# A nanobody against a DUF3576 domain-containing protein from Halieaceae

The surface covered by the binder was a patch of helices and adjoining loops on a Halieaceae DUF3576 domain-containing protein, where nonpolar side chains lay among charged ones. All structures and binding outcomes described here came from computation, and none from measurement.

Target sequence: MKFRIYALLASLLLTACTGSTVTSVDKHGGNVYALPAAVVDRMLVDAMSAEIPKGELSRGSMNYPSYSGDVMWGAIDTDTITAVARPAVGRKIDGTEVDGFVFEVSRYGTAPASGKPTAKRIHAKLQADAELTGTGAAFVRFK

Starting nanobody: EVQLVESGGGLVQAGGSLRLSCVASGITLSGRIMAWYRQPPGNERDWVATILDDITTYADSVKGRFTVSRDNAKNTLYLQMNSLEPEDTATYYCWDSRSSIWGQGTLVTVSS

Modelled complex:
Amino acid sequence: MKFRIYALLASLLLTACTGSTVTSVDKHGGNVYALPAAVVDRMLVDAMSAEIPKGELSRGSMNYPSYSGDVMWGAIDTDTITAVARPAVGRKIDGTEVDGFVFEVSRYGTAPASGKPTAKRIHAKLQADAELTGTGAAFVRFK
Amino acid sequence: EVQLVESGGGLVQAGGSLRLSCVASGITLSGRIMAWYRQPPGNERDWVATILDDITTYADSVKGRFTVSRDNAKNTLYLQMNSLEPEDTATYYCWDSRSSIWGQGTLVTVSS
Repeated sequence: MKFRIYALLASLLLTACTGSTVTSVDKHGGNVYALPAAVVDRMLVDAMSAEIPKGELSRGSMNYPSYSGDVMWGAIDTDTITAVARPAVGRKIDGTEVDGFVFEVSRYGTAPASGKPTAKRIHAKLQADAELTGTGAAFVRFK
Repeated sequence: EVQLVESGGGLVQAGGSLRLSCVASGITLSGRIMAWYRQPPGNERDWVATILDDITTYADSVKGRFTVSRDNAKNTLYLQMNSLEPEDTATYYCWDSRSSIWGQGTLVTVSS
């Protein structure tokens, strides 16, 4: 009993060092949205609040919009979900560059497969809302 | 239940003006991201303008001619459209980001 519990805890700790995150796989390939910072900040809160109660969200200390919250799965599994709007430069179809934000949602923790879809749903909502709130531009670089 | 009802569409001559209204129920407008869209005949919906409280942003094609505003007491979103062109002919929709609800739309026809 002790060894099996200790091995599971040790495995979780080691896996936490390599822990699963929802990488915004499209950080460099995702669209940039030329929206005001206050608008993208509200979009983060709204999308996160669909999954994590608004009162349980923490605003990050970054100089760009960032929110984090925890999702509990079963007795001991906790994922920390972080959503950010990172300043970036995009290129419009006409070739001109525009300043804006790219959305990234990440998951930190050793959560089971059920934890991975939460960050994907939040990211998908951000992308969908951004396409409906403004025109996207092809990612060029972070600022 | 969130409901959005657009009105104020109609036939107008090029160069004219029109004011659209979107009356909201089931929500209050304060602190919500809302937008106007338009769907030209036979085409996909195009973004027109976005508003969050006093913060507004516009598509390049309407900037300087259209103004989005709100009246919180009437729970109504407005789109003032000036210097209308035939290319502005479309069904206009309001949209609420948080609920993902669309209105049923109001038709604007701009004749040359």

Residues are numbered sequentially along each chain, without an antibody scheme. Each variant was made from the running best, initially the starting nanobody. All mutations were in the binder.

## The CDR loops and the target's helices

The first variant had tyrosine in place of Thr57, a CDR2 residue that grazed the target's Pro36. According to the prediction, it bound no differently from the running best and was set aside. The ring lay against target Leu35, Pro36 and Thr133 and hydrogen-bonded to the Thr133 backbone. Binder Tyr37 lost its bond to that backbone and binder Asp60 its salt bridge to target Lys92, which may have offset the gain.

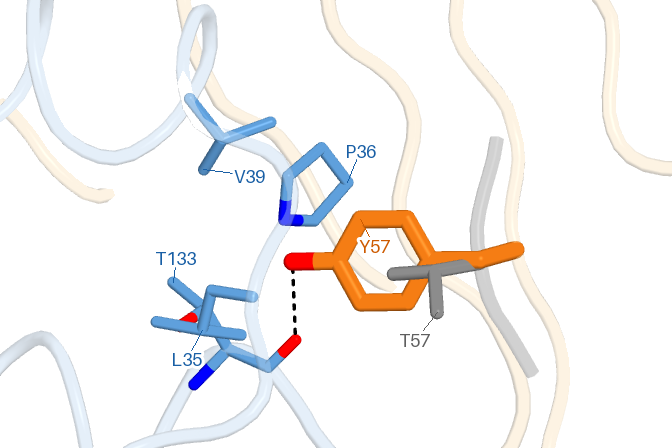
Tyrosine in place of Thr57 near target Leu35, Pro36, Val39 and Thr133, with the old side chain gray, the new one orange and target residues blue. Only one of the repeated predictions is pictured each time, with dashes for its possible hydrogen bonds; only those that persist from model to model count as bonds in the text.

Tyrosine in place of Gly31 (CDR1) came with proline in place of Leu52 (CDR2). The glycine backbone had hydrogen-bonded to target Arg42, and the leucine had rested on Val39 and Arg42. Computationally, this binder compared unfavorably with the running best. No reliable pose emerged; proline may have distorted CDR2, but neither mutation was tested alone.

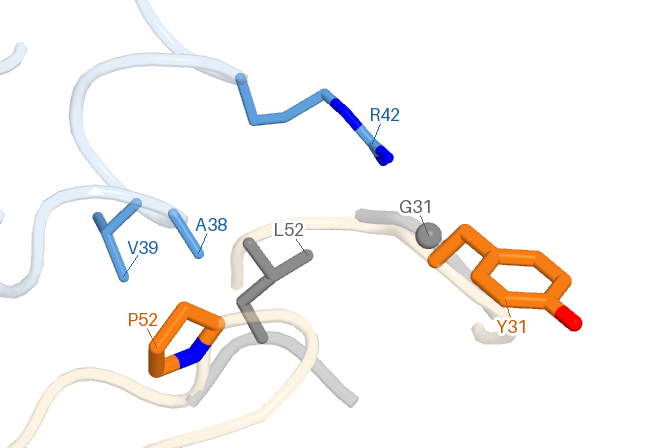
Tyr31 and Pro52, laid onto the earlier pose, near target Ala38, Val39 and Arg42.

In CDR3, glutamine in place of Trp95 was paired with glutamate in place of Ser97. The tryptophan had leaned on target Asp129 and Leu132, while the serine had hydrogen-bonded to Asp129 and, through its backbone, to Lys125. What the pair produced was weaker predicted binding, with no trustworthy placement. Lost nonpolar contact or repulsion from Asp129 could each have contributed.

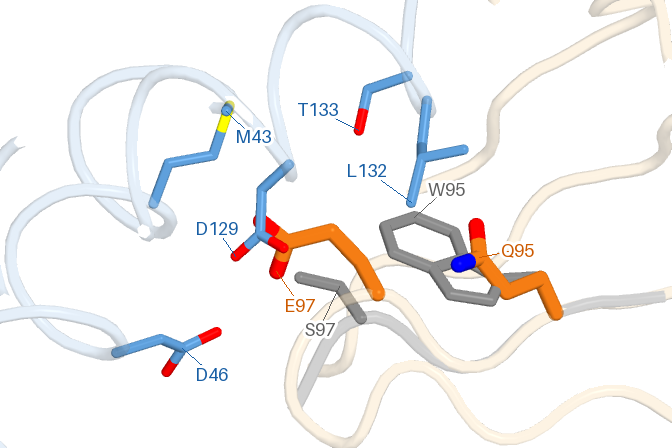
Gln95 and Glu97, laid onto the earlier pose, near target Asp46, Asp129 and Leu132.

Next came aspartate in place of Thr57 and asparagine in place of Ser100 (CDR3), residues that had only brushed target Pro36 and Lys125, respectively. With both made, predicted recognition deteriorated, and the pose became uncertain. A charge beside nonpolar Leu35 and Pro36 was a plausible, unisolated cause.

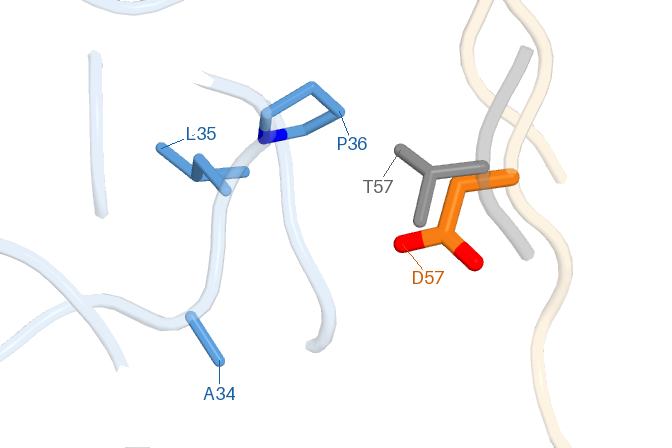
Aspartate in place of Thr57 near target Ala34, Leu35 and Pro36.

In CDR1, glutamate in place of Arg32 accompanied aspartate in place of Ile33. The arginine had no lasting target contact, whereas the isoleucine sat against target Val39, Arg42 and Met43. When both were introduced, the computed verdict was impairment. The binder found no dependable position, perhaps from burying a charge, perhaps from bringing acids toward target Asp46.

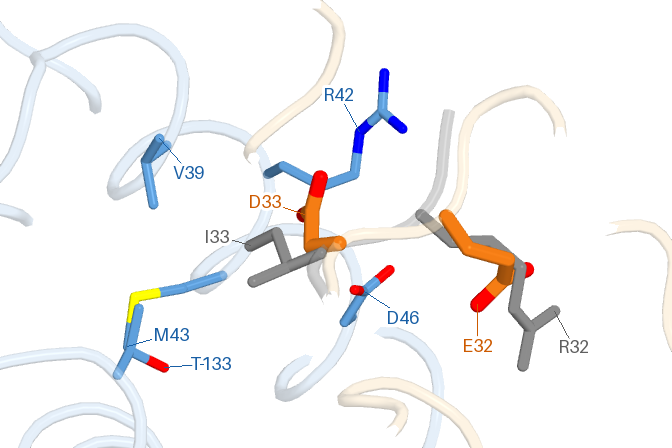
Glu32 and Asp33, laid onto the earlier pose, near target Val39, Arg42, Met43 and Asp46.

## CDR3 and the CDR2 edge

Proline in place of Ser97 altered the residue bonded to target Lys125 and Asp129. According to the prediction, this variant bound worse than the running best, without a settled pose. Proline lacks both a hydroxyl and a backbone NH, and its ring may also have bent the loop.

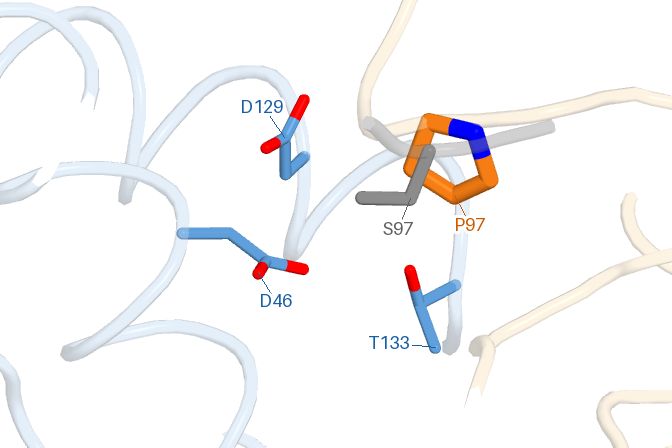
Pro97, laid onto the earlier pose, near target Asp46, Asp129 and Thr133.

Aspartate in place of Ser97 tested the same pair of hydrogen bonds. Computationally, this binder compared unfavorably with the running best and could not be placed reliably. A carboxylate near the target's Asp129 and Asp46 was probably repelled.

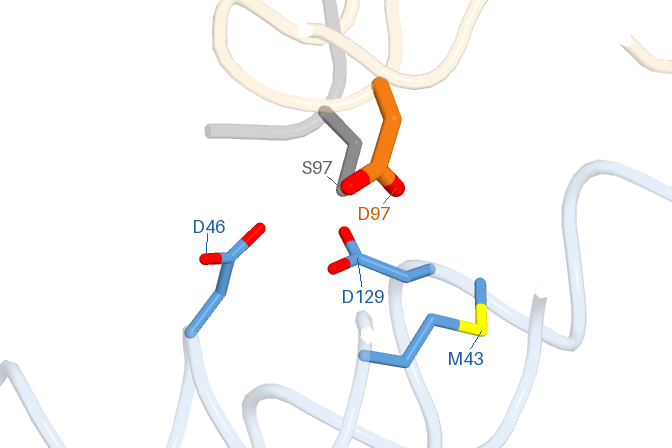
Aspartate in place of Ser97 near target Met43, Asp46 and Asp129.

Tyrosine in place of Thr57, at the fringe of target Pro36, returned alongside proline in place of Arg98 (CDR3). The arginine had formed a salt bridge with target Asp46 but lay near the like-charged Arg42. What these mutations produced was much tighter predicted binding, and the variant became the running best.

Tyr57 covered target Leu35, Pro36, Val39 and Thr133 and bonded to the Thr133 backbone, while Pro98 only skimmed Asp46 and Lys125. Since tyrosine alone had been neutral, proline evidently mattered, by itself or in concert with it. Relief of charge repulsion or a stiffer loop may have outweighed the lost salt bridge.

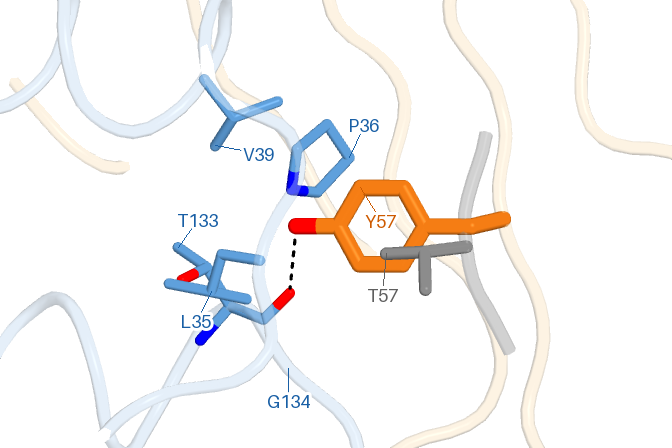
Tyrosine in place of Thr57 near target Leu35, Pro36, Val39 and Thr133.

## CDR1 and CDR3 around Arg42 and Asp129 of the target

With Tyr57 and Pro98 carried forward, leucine in place of Ile33 was combined with tyrosine in place of Ser100. The isoleucine now touched target Arg42, Met43 and Thr133, and the serine grazed Lys125. With both made, predicted recognition deteriorated sharply, leaving no credible pose. This variant alone could not separate the two effects.

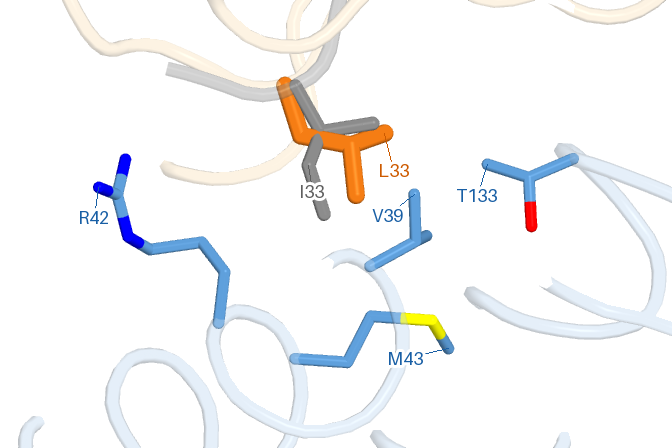
Leucine in place of Ile33 near target Val39, Arg42, Met43 and Thr133.

Tyrosine in place of Ser100, the light contact with target Lys125, was then tried singly. The computed verdict was essentially no change, and the serine stayed. The tyrosine hydrogen-bonded to target Asp129 and lay against Asp129 and Leu132, to no evident benefit. Its tolerance implicated Leu33 in the preceding loss, suggesting that isoleucine's branching pattern mattered.

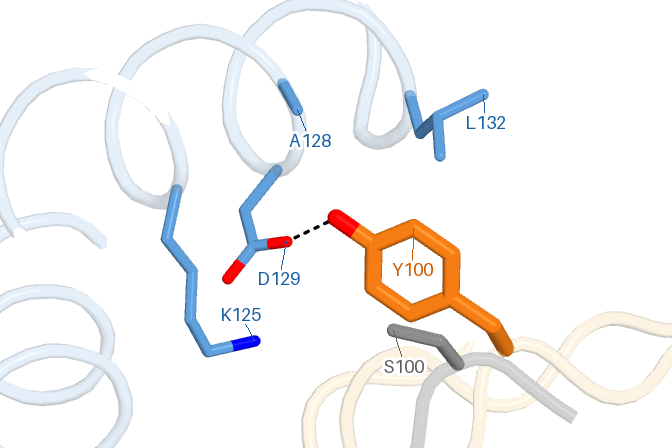
Tyrosine in place of Ser100 near target Lys125, Ala128, Asp129 and Leu132.

Leucine in place of Gly31 added a side chain where the backbone bonded to target Arg42. According to the prediction, this variant bound no differently from the running best and was not kept. The bond persisted and leucine added no contact, so the position apparently worked through its main chain.

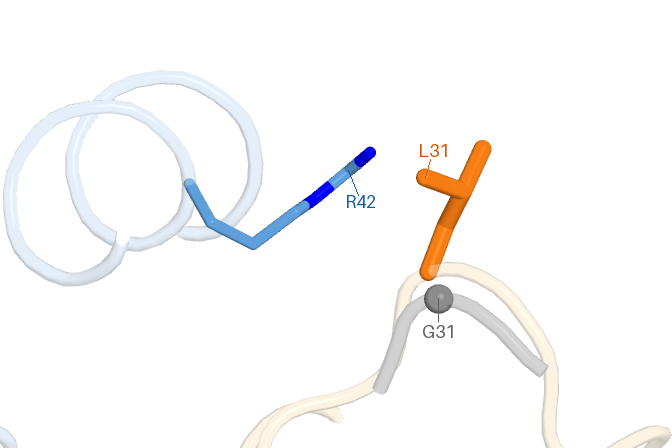
Leucine in place of Gly31 near target Arg42.

Proline in place of Ser97 was revisited, now that the serine only brushed target Lys125 and Asp129. Computationally, this binder compared very unfavorably with the running best and lacked a reliable pose. With so little contact to lose, backbone distortion seemed the likelier explanation for proline's effect.

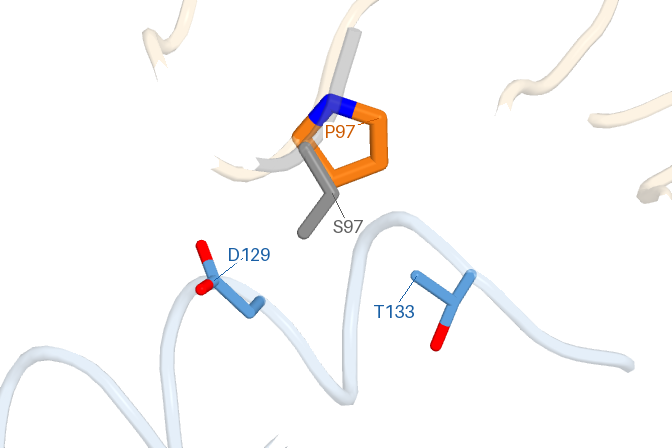
Pro97, laid onto the earlier pose, near target Asp129 and Thr133.

Glutamate in place of Arg32 reversed the charge of a residue that scarcely reached target Arg42. What it produced was much weaker predicted binding. The glutamate lay within range of target Asp46, suggesting that repulsion mattered even without close packing.

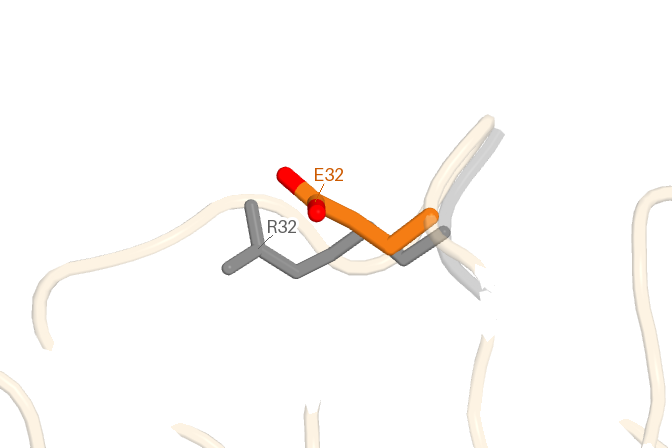
Glutamate in place of Arg32, with no target residue close enough to be drawn.

## Side chains around Thr133 of the target

Phenylalanine in place of Tyr57 removed the hydroxyl from a ring that covered target Leu35, Pro36, Val39 and Thr133 and bonded to the Thr133 backbone. Predicted recognition continued about unaltered, and tyrosine stayed. Phenylalanine kept the packing, while binder Trp47 gained a bond to that backbone, so the hydroxyl appeared dispensable.

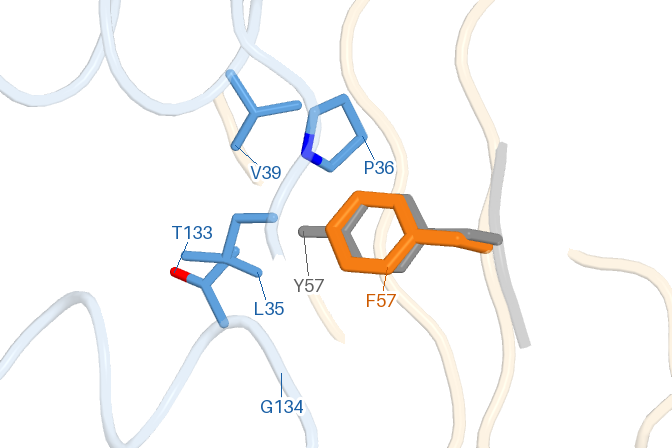
Phenylalanine in place of Tyr57 near target Leu35, Pro36, Val39 and Thr133.

Tyrosine in place of Ile33 enlarged the side chain lying against target Arg42, Met43 and Thr133. Once it was introduced, the computed verdict was severe impairment, with no dependable pose. The ring probably overfilled a site that seemed selective for shape.

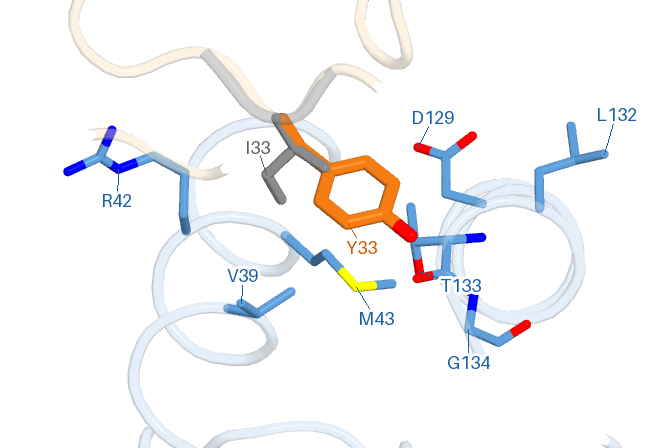
Tyr33, laid onto the earlier pose, near target Val39, Arg42, Met43 and Thr133.

Glutamate in place of Tyr57 exchanged the ring on target Leu35, Pro36, Val39 and Thr133 for an acid. According to the prediction, this variant bound far worse than the running best, and its placement was uncertain. Like the earlier aspartate, it presumably suffered from carrying a charge onto a largely nonpolar patch.

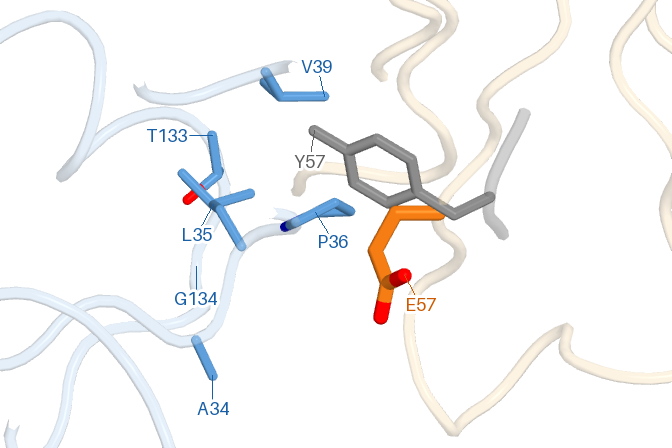
Glutamate in place of Tyr57 near target Leu35, Pro36, Val39 and Thr133.

Isoleucine in place of Trp95 shrank the CDR3 side chain resting on target Leu132 and Thr133. Computationally, this binder compared very favorably with the running best and replaced it. Ile95 retained the Leu132 contact. Binder Tyr37 and Trp47 gained hydrogen bonds to the backbones of target Glu131 and Thr133, respectively, and the Pro98 backbone bonded to target Lys125. The smaller, still nonpolar residue may have let the surfaces seat more closely.

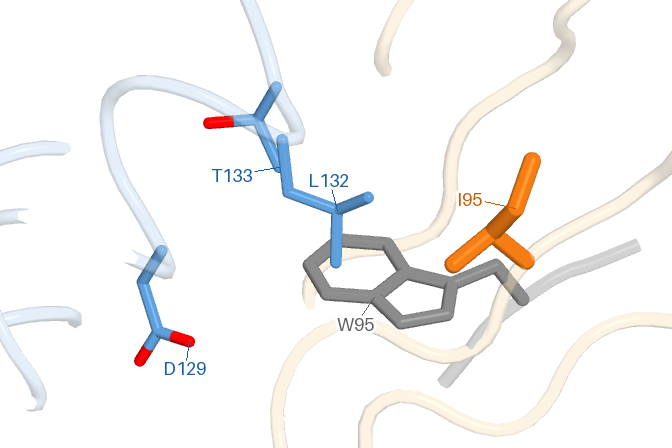
Isoleucine in place of Trp95 near target Asp129, Leu132 and Thr133.

## The assembled interface

The best design carried Tyr57, Ile95 and Pro98. It had a confidently modelled interface and was predicted to bind far better than the starting nanobody.

Final sequence: EVQLVESGGGLVQAGGSLRLSCVASGITLSGRIMAWYRQPPGNERDWVATILDDITYYADSVKGRFTVSRDNAKNTLYLQMNSLEPEDTATYYCIDSPSSIWGQGTLVTVSS

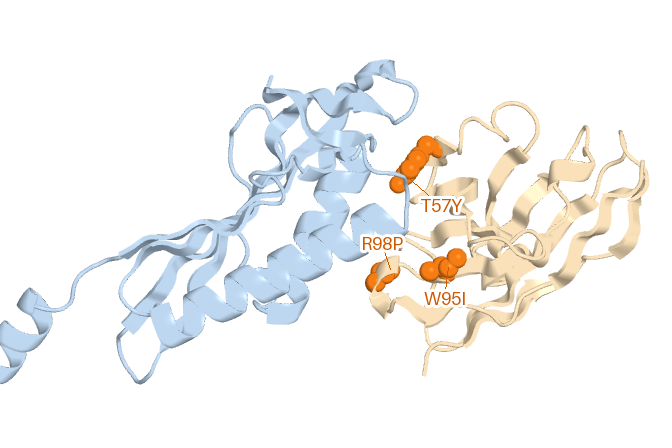
The final complex, with the target pale blue, the binder pale orange and side chains differing from the start as orange spheres.

The predictions favored nonpolar side chains of fitting shape: isoleucine at binder position 33 against target Arg42 and Met43, isoleucine over tryptophan at 95 against Leu132, and either tyrosine or phenylalanine at 57 over Leu35, Pro36 and Val39. In CDR3 they favored serine at 97 and, alongside Tyr57, proline at 98. Binder positions 31 and 100 accepted leucine and tyrosine, respectively, without gain.

Binder Tyr37, Trp47 and Thr50 hydrogen-bonded to the target backbone from Glu131 to Thr133. Further support came from binder Leu52 on Val39 and Arg42, Ile55 on Pro36, Trp102 on Leu132, and Asp60 paired with Lys92, although none of these binder residues was varied alone.

The predictions argued against acids at binder positions 32 and 97, near the target's aspartates, and at 57, over its nonpolar patch. They also disfavored proline at 97, and tyrosine or probably even leucine at 33.